Side-chain substitutions in a minibinder against a MaoC-like protein

The target is a MaoC-like domain-containing protein from the Terrabacteria group, and the sequence used may be a single domain of it.

Target sequence: MTELCYDDVSVGDHIPTLTVTVDETQMFFFSAATYNGHRIHYDKEWARAEGYDDVLVHGALQAALLARALGDWIGGRGRLVSFSVQNRAVAYPGEPLSFGGRVTGKRLDESGSGLVDLDIAGRRDDTVLMPGTATVQLPRREARS

The site is largely helical. One stretch of the target presents aromatic residues (F28, F29, F30, Y35) around the small A32, A33 and T34. A second runs from G59, past several alanines, to the charged R68 and D72, and strand residues including R79 and L80 extend the surface. The binder has 77 residues in four helices.

Starting sequence: SLEALFEFAEALVRYLGSEELKELYKKIKEEAGDSEELYEALKQLMKDMPALLIAAGFSEDQLETWKEFAKVARQMN

In silico complex, binder last:
């Protein structure tokens, strides 16, 4: 099993894109799991009466999927240090959504931990729905020969 | 902690895609005749959610993290 290390990462690298289509089951249960009773997430007639084309994918569900894309990349030894996103545009069920990012920086903290900074986003095709930033910690390859 | 919330979010998203939840949702949709019945079904599911997560194998530590996750998630929506 190949483990992603700080030393394997270059500025400008793209993380593997996670492409998912959210369905109404996931949305209904996400509403229940988060105690969010807003009908715009699971009642189509209600959402349309409010002027939307369909029920809205939760901003937090998009954020969770973006976090999953990061988690898949950094692996079991990677850690999420910071994560900040904006809910810029609505997403609908049945649309393929893409979650990815690009490495913008690398640095060592004072304890020698390998930190990697990223721009991240959730998208529908080329349209950014959820822009953001993240910092992850990756294990360093042993420095001894 | 942020790390715990992150790990919980990954576990939850995987569970939400399960066939057992698809079957449960199908029954809920077939039985709910209008918006009010659908809302009442959601409220009942909220009450049942702890038992569902336990049956799906979520640990007690994950259930504690779940409470914090739900608060954070509501603030984002």
């Amino acid at each position: 099993m190949t483990e992603l290390c700080y030393d394997d990462v270059s500025v400008g690298d793209h993380i593997p894109t996670l492409t998912v289509t959210v369905d109404e089951t996931q949305m209904f249960f996400f509403s229940a799991a988060t105690y969010n009773g807003h009908r715009i997430h699971y009642d189509k007639e209600w959402a349309r009466a409010e002027g939307y084309d369909d029920v809205l994918v939760h901003g937090a569900l998009q954020a969770a999927l973006l976090a999953r894309a990061l988690g898949d990349w950094i692996g079991g030894r990677g850690r999420l240090v910071s994560f900040s996103v904006q809910n810029r545009a609505v997403a609908y069920p049945g649309e393929p959504l893409s979650f990815g990012g690009r490495v913008t920086g690398k640095r060592l903290d004072e304890s020698g931990s390998g930190l990697v900074d990223l721009d991240i986003a959730g998208r529908r095709d080329d349209t950014v729905l959820m822009p953001g930033t993240a910092t992850v910690q990756l294990p360093r390859r042993e420095a001894r020969s | 902690s942020l790390e715990a919330l992150f790990e919980f979010a990954e576990a939850l998203v995987r569970y939400l895609g399960s066939e057992e939840l698809k079957e449960l949702y199908k029954k809920i949709k077939e039985e709910a005749g209008d918006s009010e019945e659908l809302y009442e079904a959601l409220k009942q599911l909220m009450k049942d959610m702890p038992a569902l997560l336990i049956a799906a194998g979520f640990s007690e530590d994950q259930l504690e993290t779940w409470k914090e996750f739900a608060k954070v998630a509501r603030q984002m929506n």

All structures and binding effects here are computational predictions, with no experimental measurement behind them. Each mutant is made from, and compared with, the incumbent, the best design up to that point.

(1) L16→R + K22→Y gives a large predicted loss. In the incumbent, L16 of helix 1 lies against target Q26, F29 and F30, and K22 of helix 2 against target T25. The mutant cannot be placed reliably on the target, so its contacts are unknown. Putting a charge against two phenylalanines is a plausible cause, although the substitutions are not tested separately.

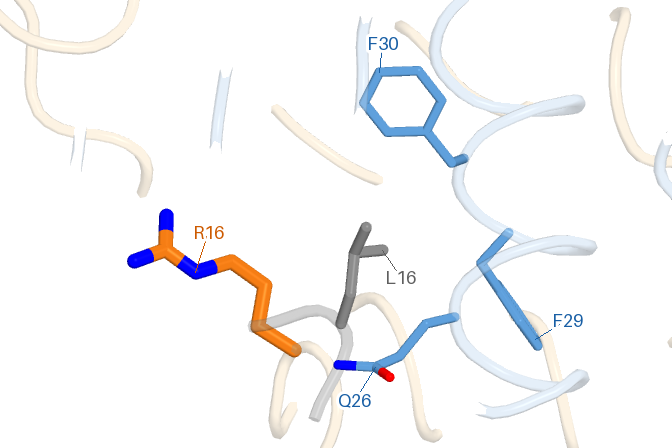
L16→R laid onto the earlier design's pose, with the old side chain gray, the new one orange, and target Q26, F29 and F30 blue. Each close-up shows one of several predicted models, with close polar atoms joined by dashes; the text goes by what most predictions agree on, which may be fewer bonds.

(2) Y39→R + M46→S leaves predicted affinity about the same. In helix 3, position 39 trades packing against target R39 for a like charge beside it. The binder's S46 no longer reaches target N36, but keeps target A32 and Y35 and hydrogen-bonds to the A32 backbone. These effects may cancel, or each may be small.

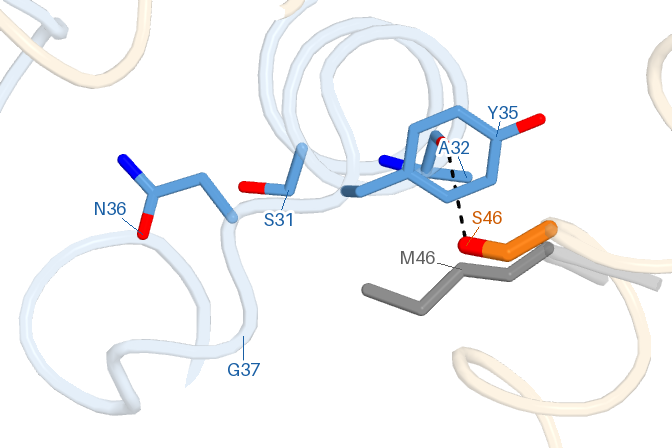
M46→S with target S31, A32, Y35, N36 and G37.

(3) With A9→L + N77→Y, predicted affinity decreases. Leucine at 9 meets target A64, as alanine does. At the binder's C-terminus, tyrosine gives up asparagine's hydrogen bond to the target G59 backbone and only grazes its surroundings, while binder R74 loses its bond to the target T34 backbone. The end of helix 4 may be unsettled, though added bulk at 9 could also contribute.

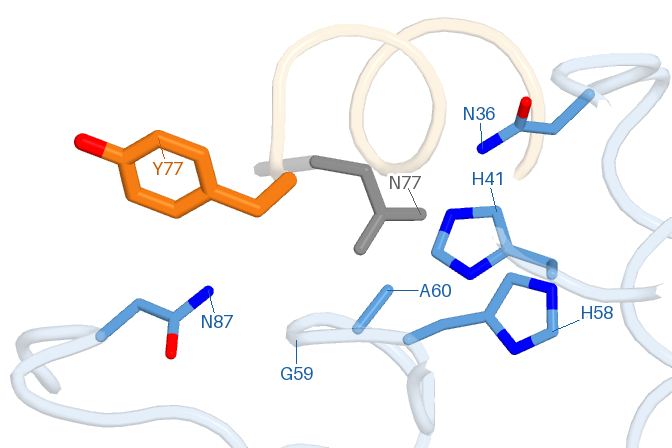
N77→Y with target N36, H41, G59 and N87.

(4) F6→Y + L42→E comes out behind in the prediction. The binder's Y6 gains a hydrogen bond to the target G71 backbone but loses target L70. Binder L42 sits among target F28, S31, A32 and Y42, and glutamate keeps most of these contacts while bonding to the A32 backbone. Stripping water from a carboxylate in so nonpolar a setting probably costs more than the new bonds return, though neither change is isolated.

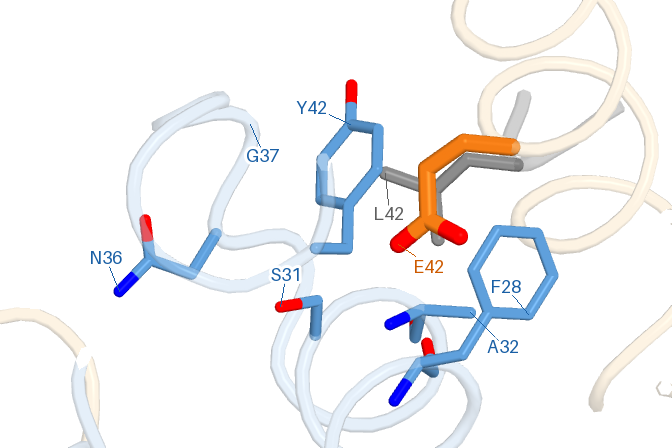
L42→E with target F28, S31, A32 and Y42.

(5) Y39→K + L45→Y is level with the incumbent in the prediction. Lysine retains packing against target R39 despite their shared charge. Tyrosine at 45 in helix 3 loses target A32 but stays against target F28 and F29, reasonable partners for an aromatic ring.

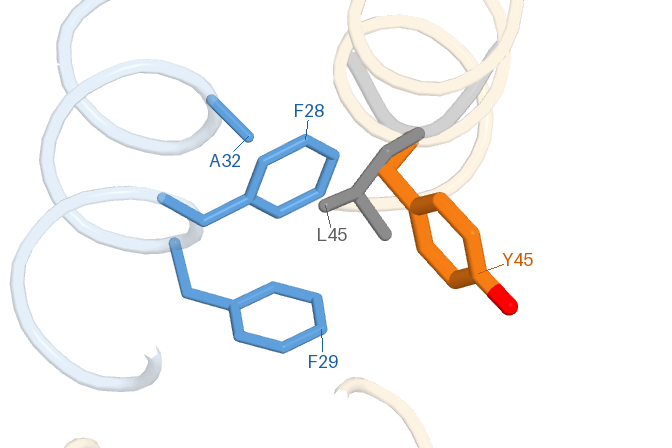
L45→Y with target F28, F29 and A32.

(6) E3→D makes no appreciable predicted difference. The shorter acid, near the start of helix 1, still rests against target R79 and adds a hydrogen bond to the target L80 backbone. Conserving both charge and partner may explain the tolerance.

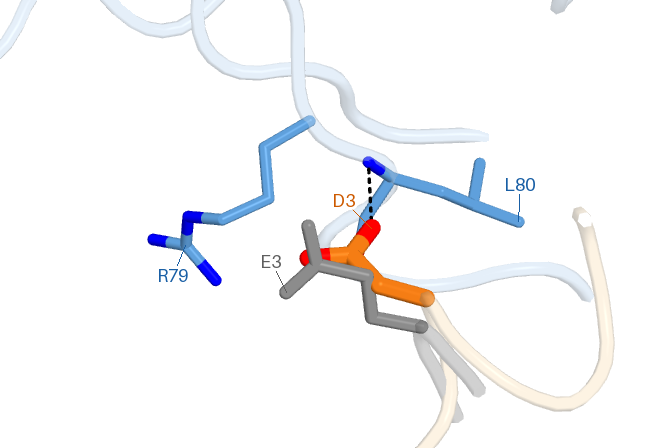
E3→D with target R79 and L80.

(7) Predicted affinity holds steady with A70→Y. The ring on helix 4 keeps target T34 and reaches target Y35, which also gains a hydrogen bond from the backbone of binder M46. Binder R74, however, loses its bond to the target T34 backbone, perhaps offsetting these additions.

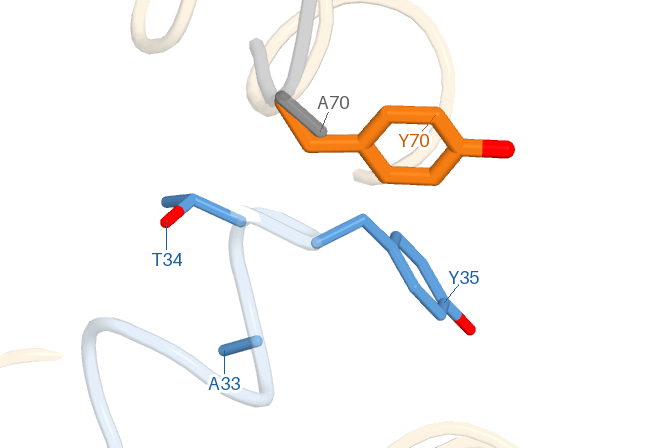
A70→Y with target A33, T34 and Y35.

(8) M76→L is neutral in the prediction. Near the end of helix 4, methionine contacts target A60 and A63, whereas leucine contacts target G59 and A60. These small residues appear to accept either aliphatic side chain.

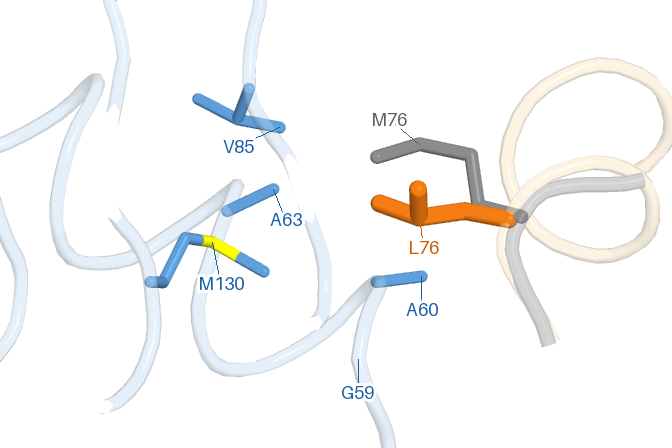
M76→L with target G59, A60 and A63.

(9) For Y25→Q + A73→Y, predicted affinity decreases sharply. Glutamine in helix 2 moves the hydrogen bond from target E24 to T25 and keeps contact with target F28. In helix 4, alanine at 73 sits against target T34, but tyrosine turns to target A60 and bonds to its backbone, and binder R74 stops packing against T34. The ring may be too large for this close approach, although the change at 25 may share the cost.

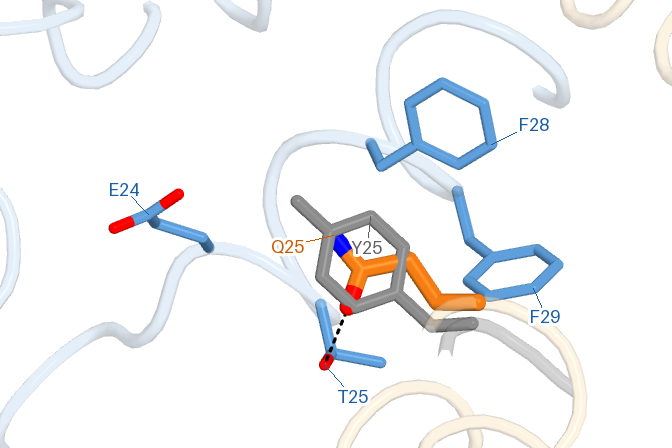
Y25→Q with target E24, T25, F28 and F29.

(10) L38→V + M46→L produces a predicted loss. Binder L38 in helix 3 spans target F28, Y42 and D43, of which the shorter valine reaches only Y42. Leucine at 46 loses target N36, but so does serine in mutant 2 without evident penalty. Reduced packing at 38 is therefore the likelier cause.

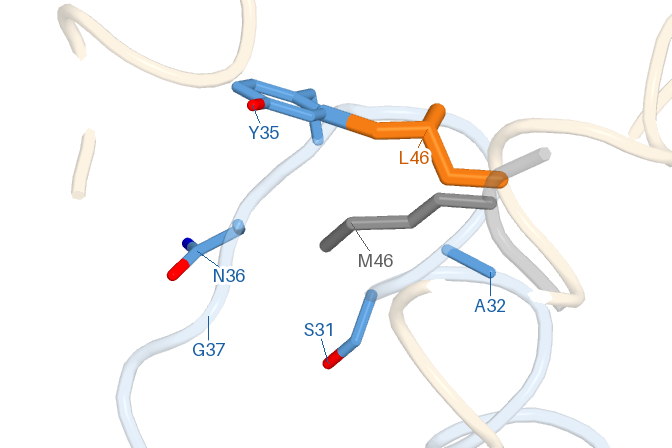
M46→L with target A32, Y35 and N36.

(11) M46→V alone leaves the prediction essentially unchanged. Valine retains target A32 and Y35 and relinquishes target N36, which suggests that methionine's extra reach contributes little.

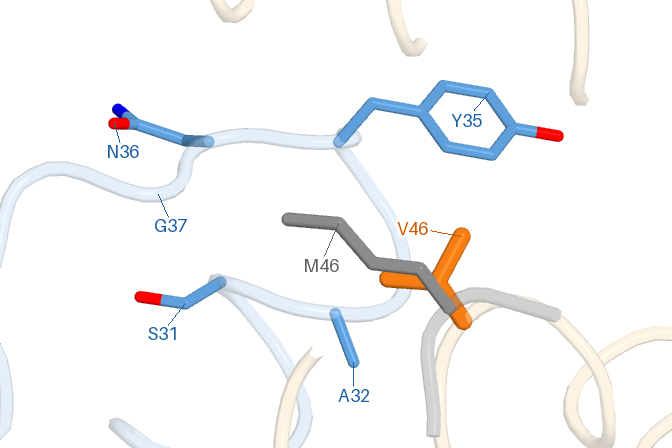
M46→V with target A32, Y35 and N36.

(12) L21→M + A73→L falls behind the incumbent in the prediction. Methionine at 21 preserves the contact with target F29. Leucine at 73 shifts from target T34 to A60, while binder R74 loses its packing against T34 and binder M76 its packing against A60. The resemblance to mutant 9 points to crowding at 73.

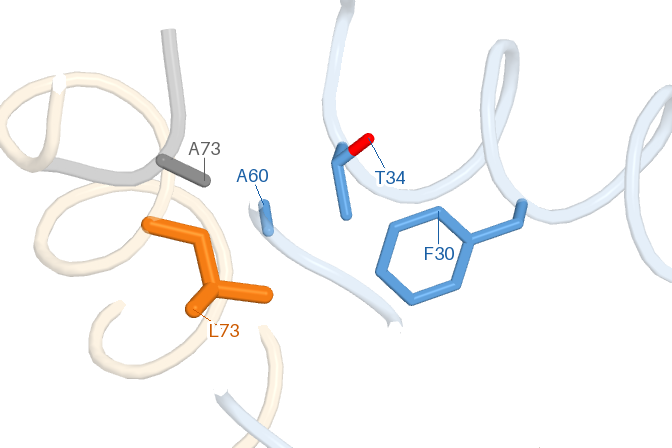
A73→L with target F30, T34 and A60.

(13) Y25→L + A41→L brings neither a predicted gain nor a loss. Leucine at 25 loses target F28 and the hydrogen bond to target E24, and lies against target T25 and F29. Leucine at 41 in helix 3 now meets F28, which alanine only brushes, so one position may cover what the other vacates.

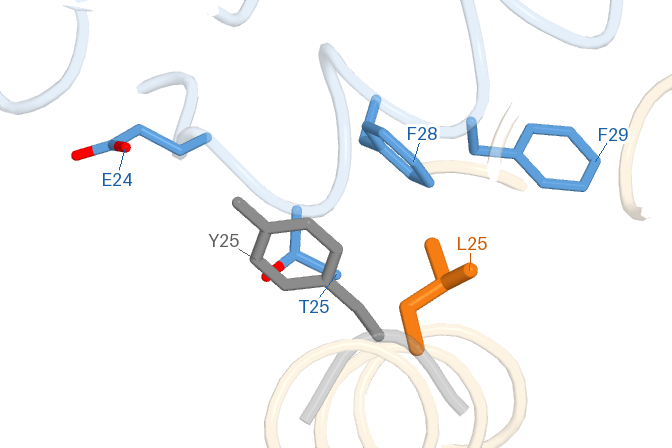
Y25→L with target E24, T25, F28 and F29.

(14) L16→Y + I28→G comes out far behind in the prediction. Tyrosine at 16 keeps target F29 but loses Q26 and F30, and glycine at 28 has no side chain to offer target F28. Binder N77 also loses its bond to target G59. Poorer coverage of the phenylalanines is a likely explanation, and glycine may additionally destabilize helix 2.

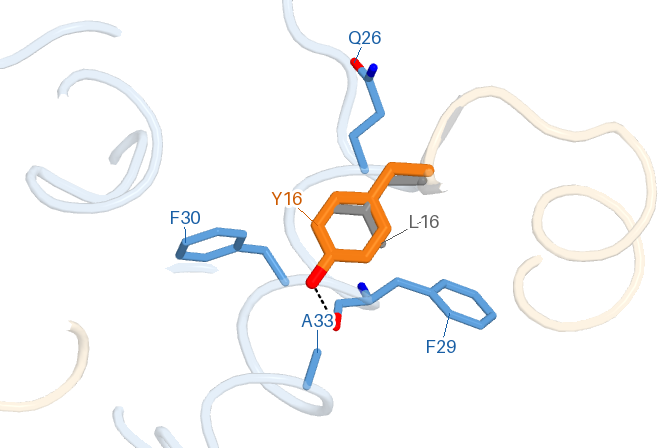
L16→Y with target Q26, F29, F30 and A33.

(15) L45→A + N77→L yields a predicted gain and replaces the starting design as the incumbent. Alanine at 45 keeps target F28 but here loses F29 and A32. Leucine at 77 bonds to the target G59 backbone through its own backbone, which requires no polar side chain, and binder M76 gains contact with G59. Helix 4 may seat better, but the contacts do not clearly explain the gain or assign it to either substitution.

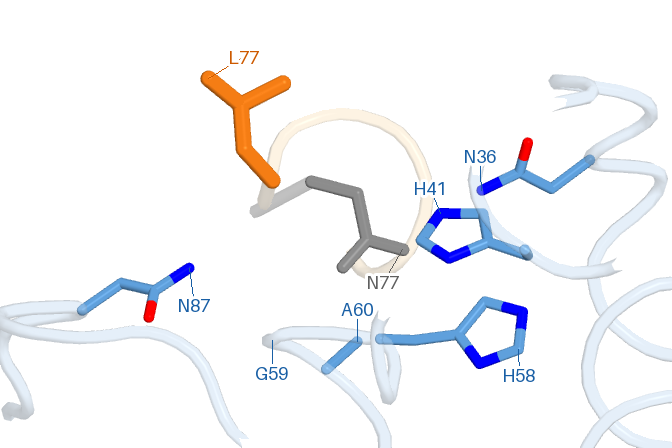
N77→L with target N36, H41, G59 and A60.

(16) E10→G + L21→W roughly matches the new incumbent in predicted affinity. Binder E10 in helix 1 lies against target R68 but also near the like-charged target D72. Glycine removes that repulsion along with most of the packing, possibly an even trade. Tryptophan at 21 contacts target F29, as leucine does.

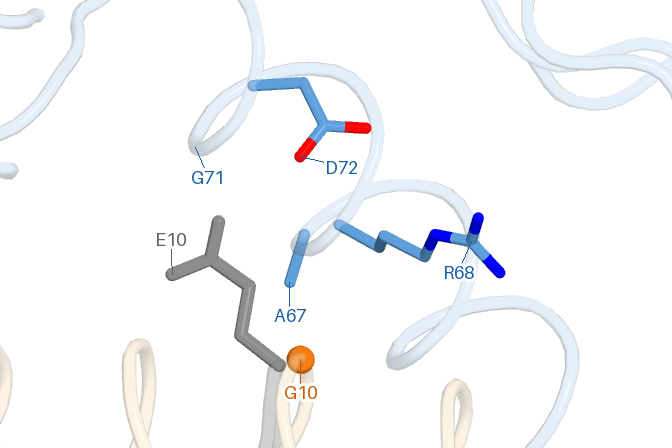
E10→G with target A67, R68, G71 and D72.

(17) A73→I decreases predicted affinity. Like tyrosine and leucine before it, isoleucine leaves target T34 for A60. Contacts also disappear in helix 1, where binder L2 loses target S82 and binder F6 loses target L70 and G71. This mutant isolates position 73 and suggests that bulk there shifts the binder across the site.

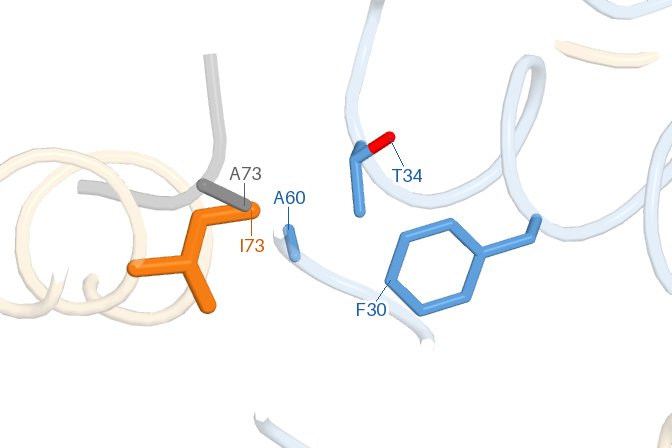
A73→I with target F30, T34 and A60.

(18) M46→A + M76→F results in a predicted loss. Alanine at 46 keeps target A32 and Y35, as the tolerated serine and valine do, although binder A45 loses target F28. Phenylalanine at 76 exchanges target A63 for V85. The ring may fit poorly, or adjacent alanines may leave helix 3 with too little packing.

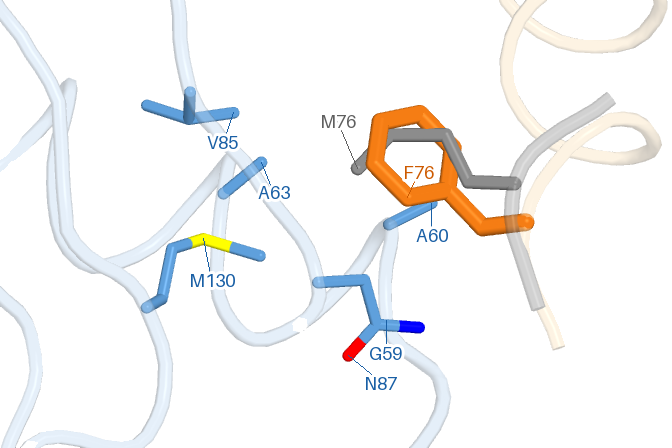
M76→F with target G59, A60, A63 and V85.

(19) With E10→Q, predicted affinity increases, and the substitution is carried forward. Glutamine still lies against target R68 but brings no negative charge near target D72. Since glycine also removes the charge, with no net gain in mutant 16, the benefit probably depends on relieving repulsion while preserving packing.

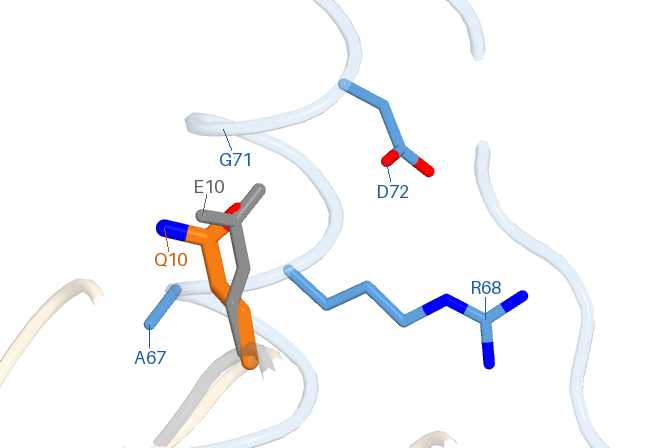
E10→Q with target A67, R68, G71 and D72.

Mutant 19 is the best design overall. It carries E10→Q + L45→A + N77→L and shows a large predicted gain over the start, with a confidently modelled interface.

Final sequence: SLEALFEFAQALVRYLGSEELKELYKKIKEEAGDSEELYEALKQAMKDMPALLIAAGFSEDQLETWKEFAKVARQML

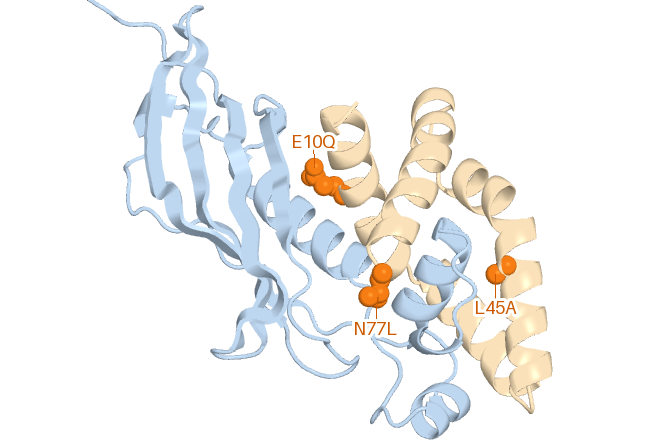
The final complex, with the target pale blue, the binder pale orange, and the side chains that differ from the start as orange spheres.

The predictions favor a binder that covers the target's F28, F29 and F30 with nonpolar side chains. In the final design, binder L16, I28, L38 and L42 do much of this work, supported by L12, L21, L24, Y25 and F69. Charge at 16 or 42, tyrosine at 16, and shortening at 28 or 38 all accompany predicted losses, though always alongside a second substitution. On helix 1, F6, A9 and V13 cover the target's second helical stretch. Beside target R68 and D72, the favored residue at binder position 10 is neutral glutamine, while binder R14 forms a salt bridge with D72.

Against target T34, the predictions favor keeping binder position 73 as alanine, since every mutant with a larger residue there falls behind. Methionine or leucine suits 76, and alanine at 45 and leucine at 77 are favored as a pair, although L77 has no steady contact in the final model. Aromatic residues at 76 or 77 appear only in pairs with predicted losses. Binder positions 3, 39, 46 and 70 tolerate some variation, and an added hydrogen bond does not by itself raise predicted affinity.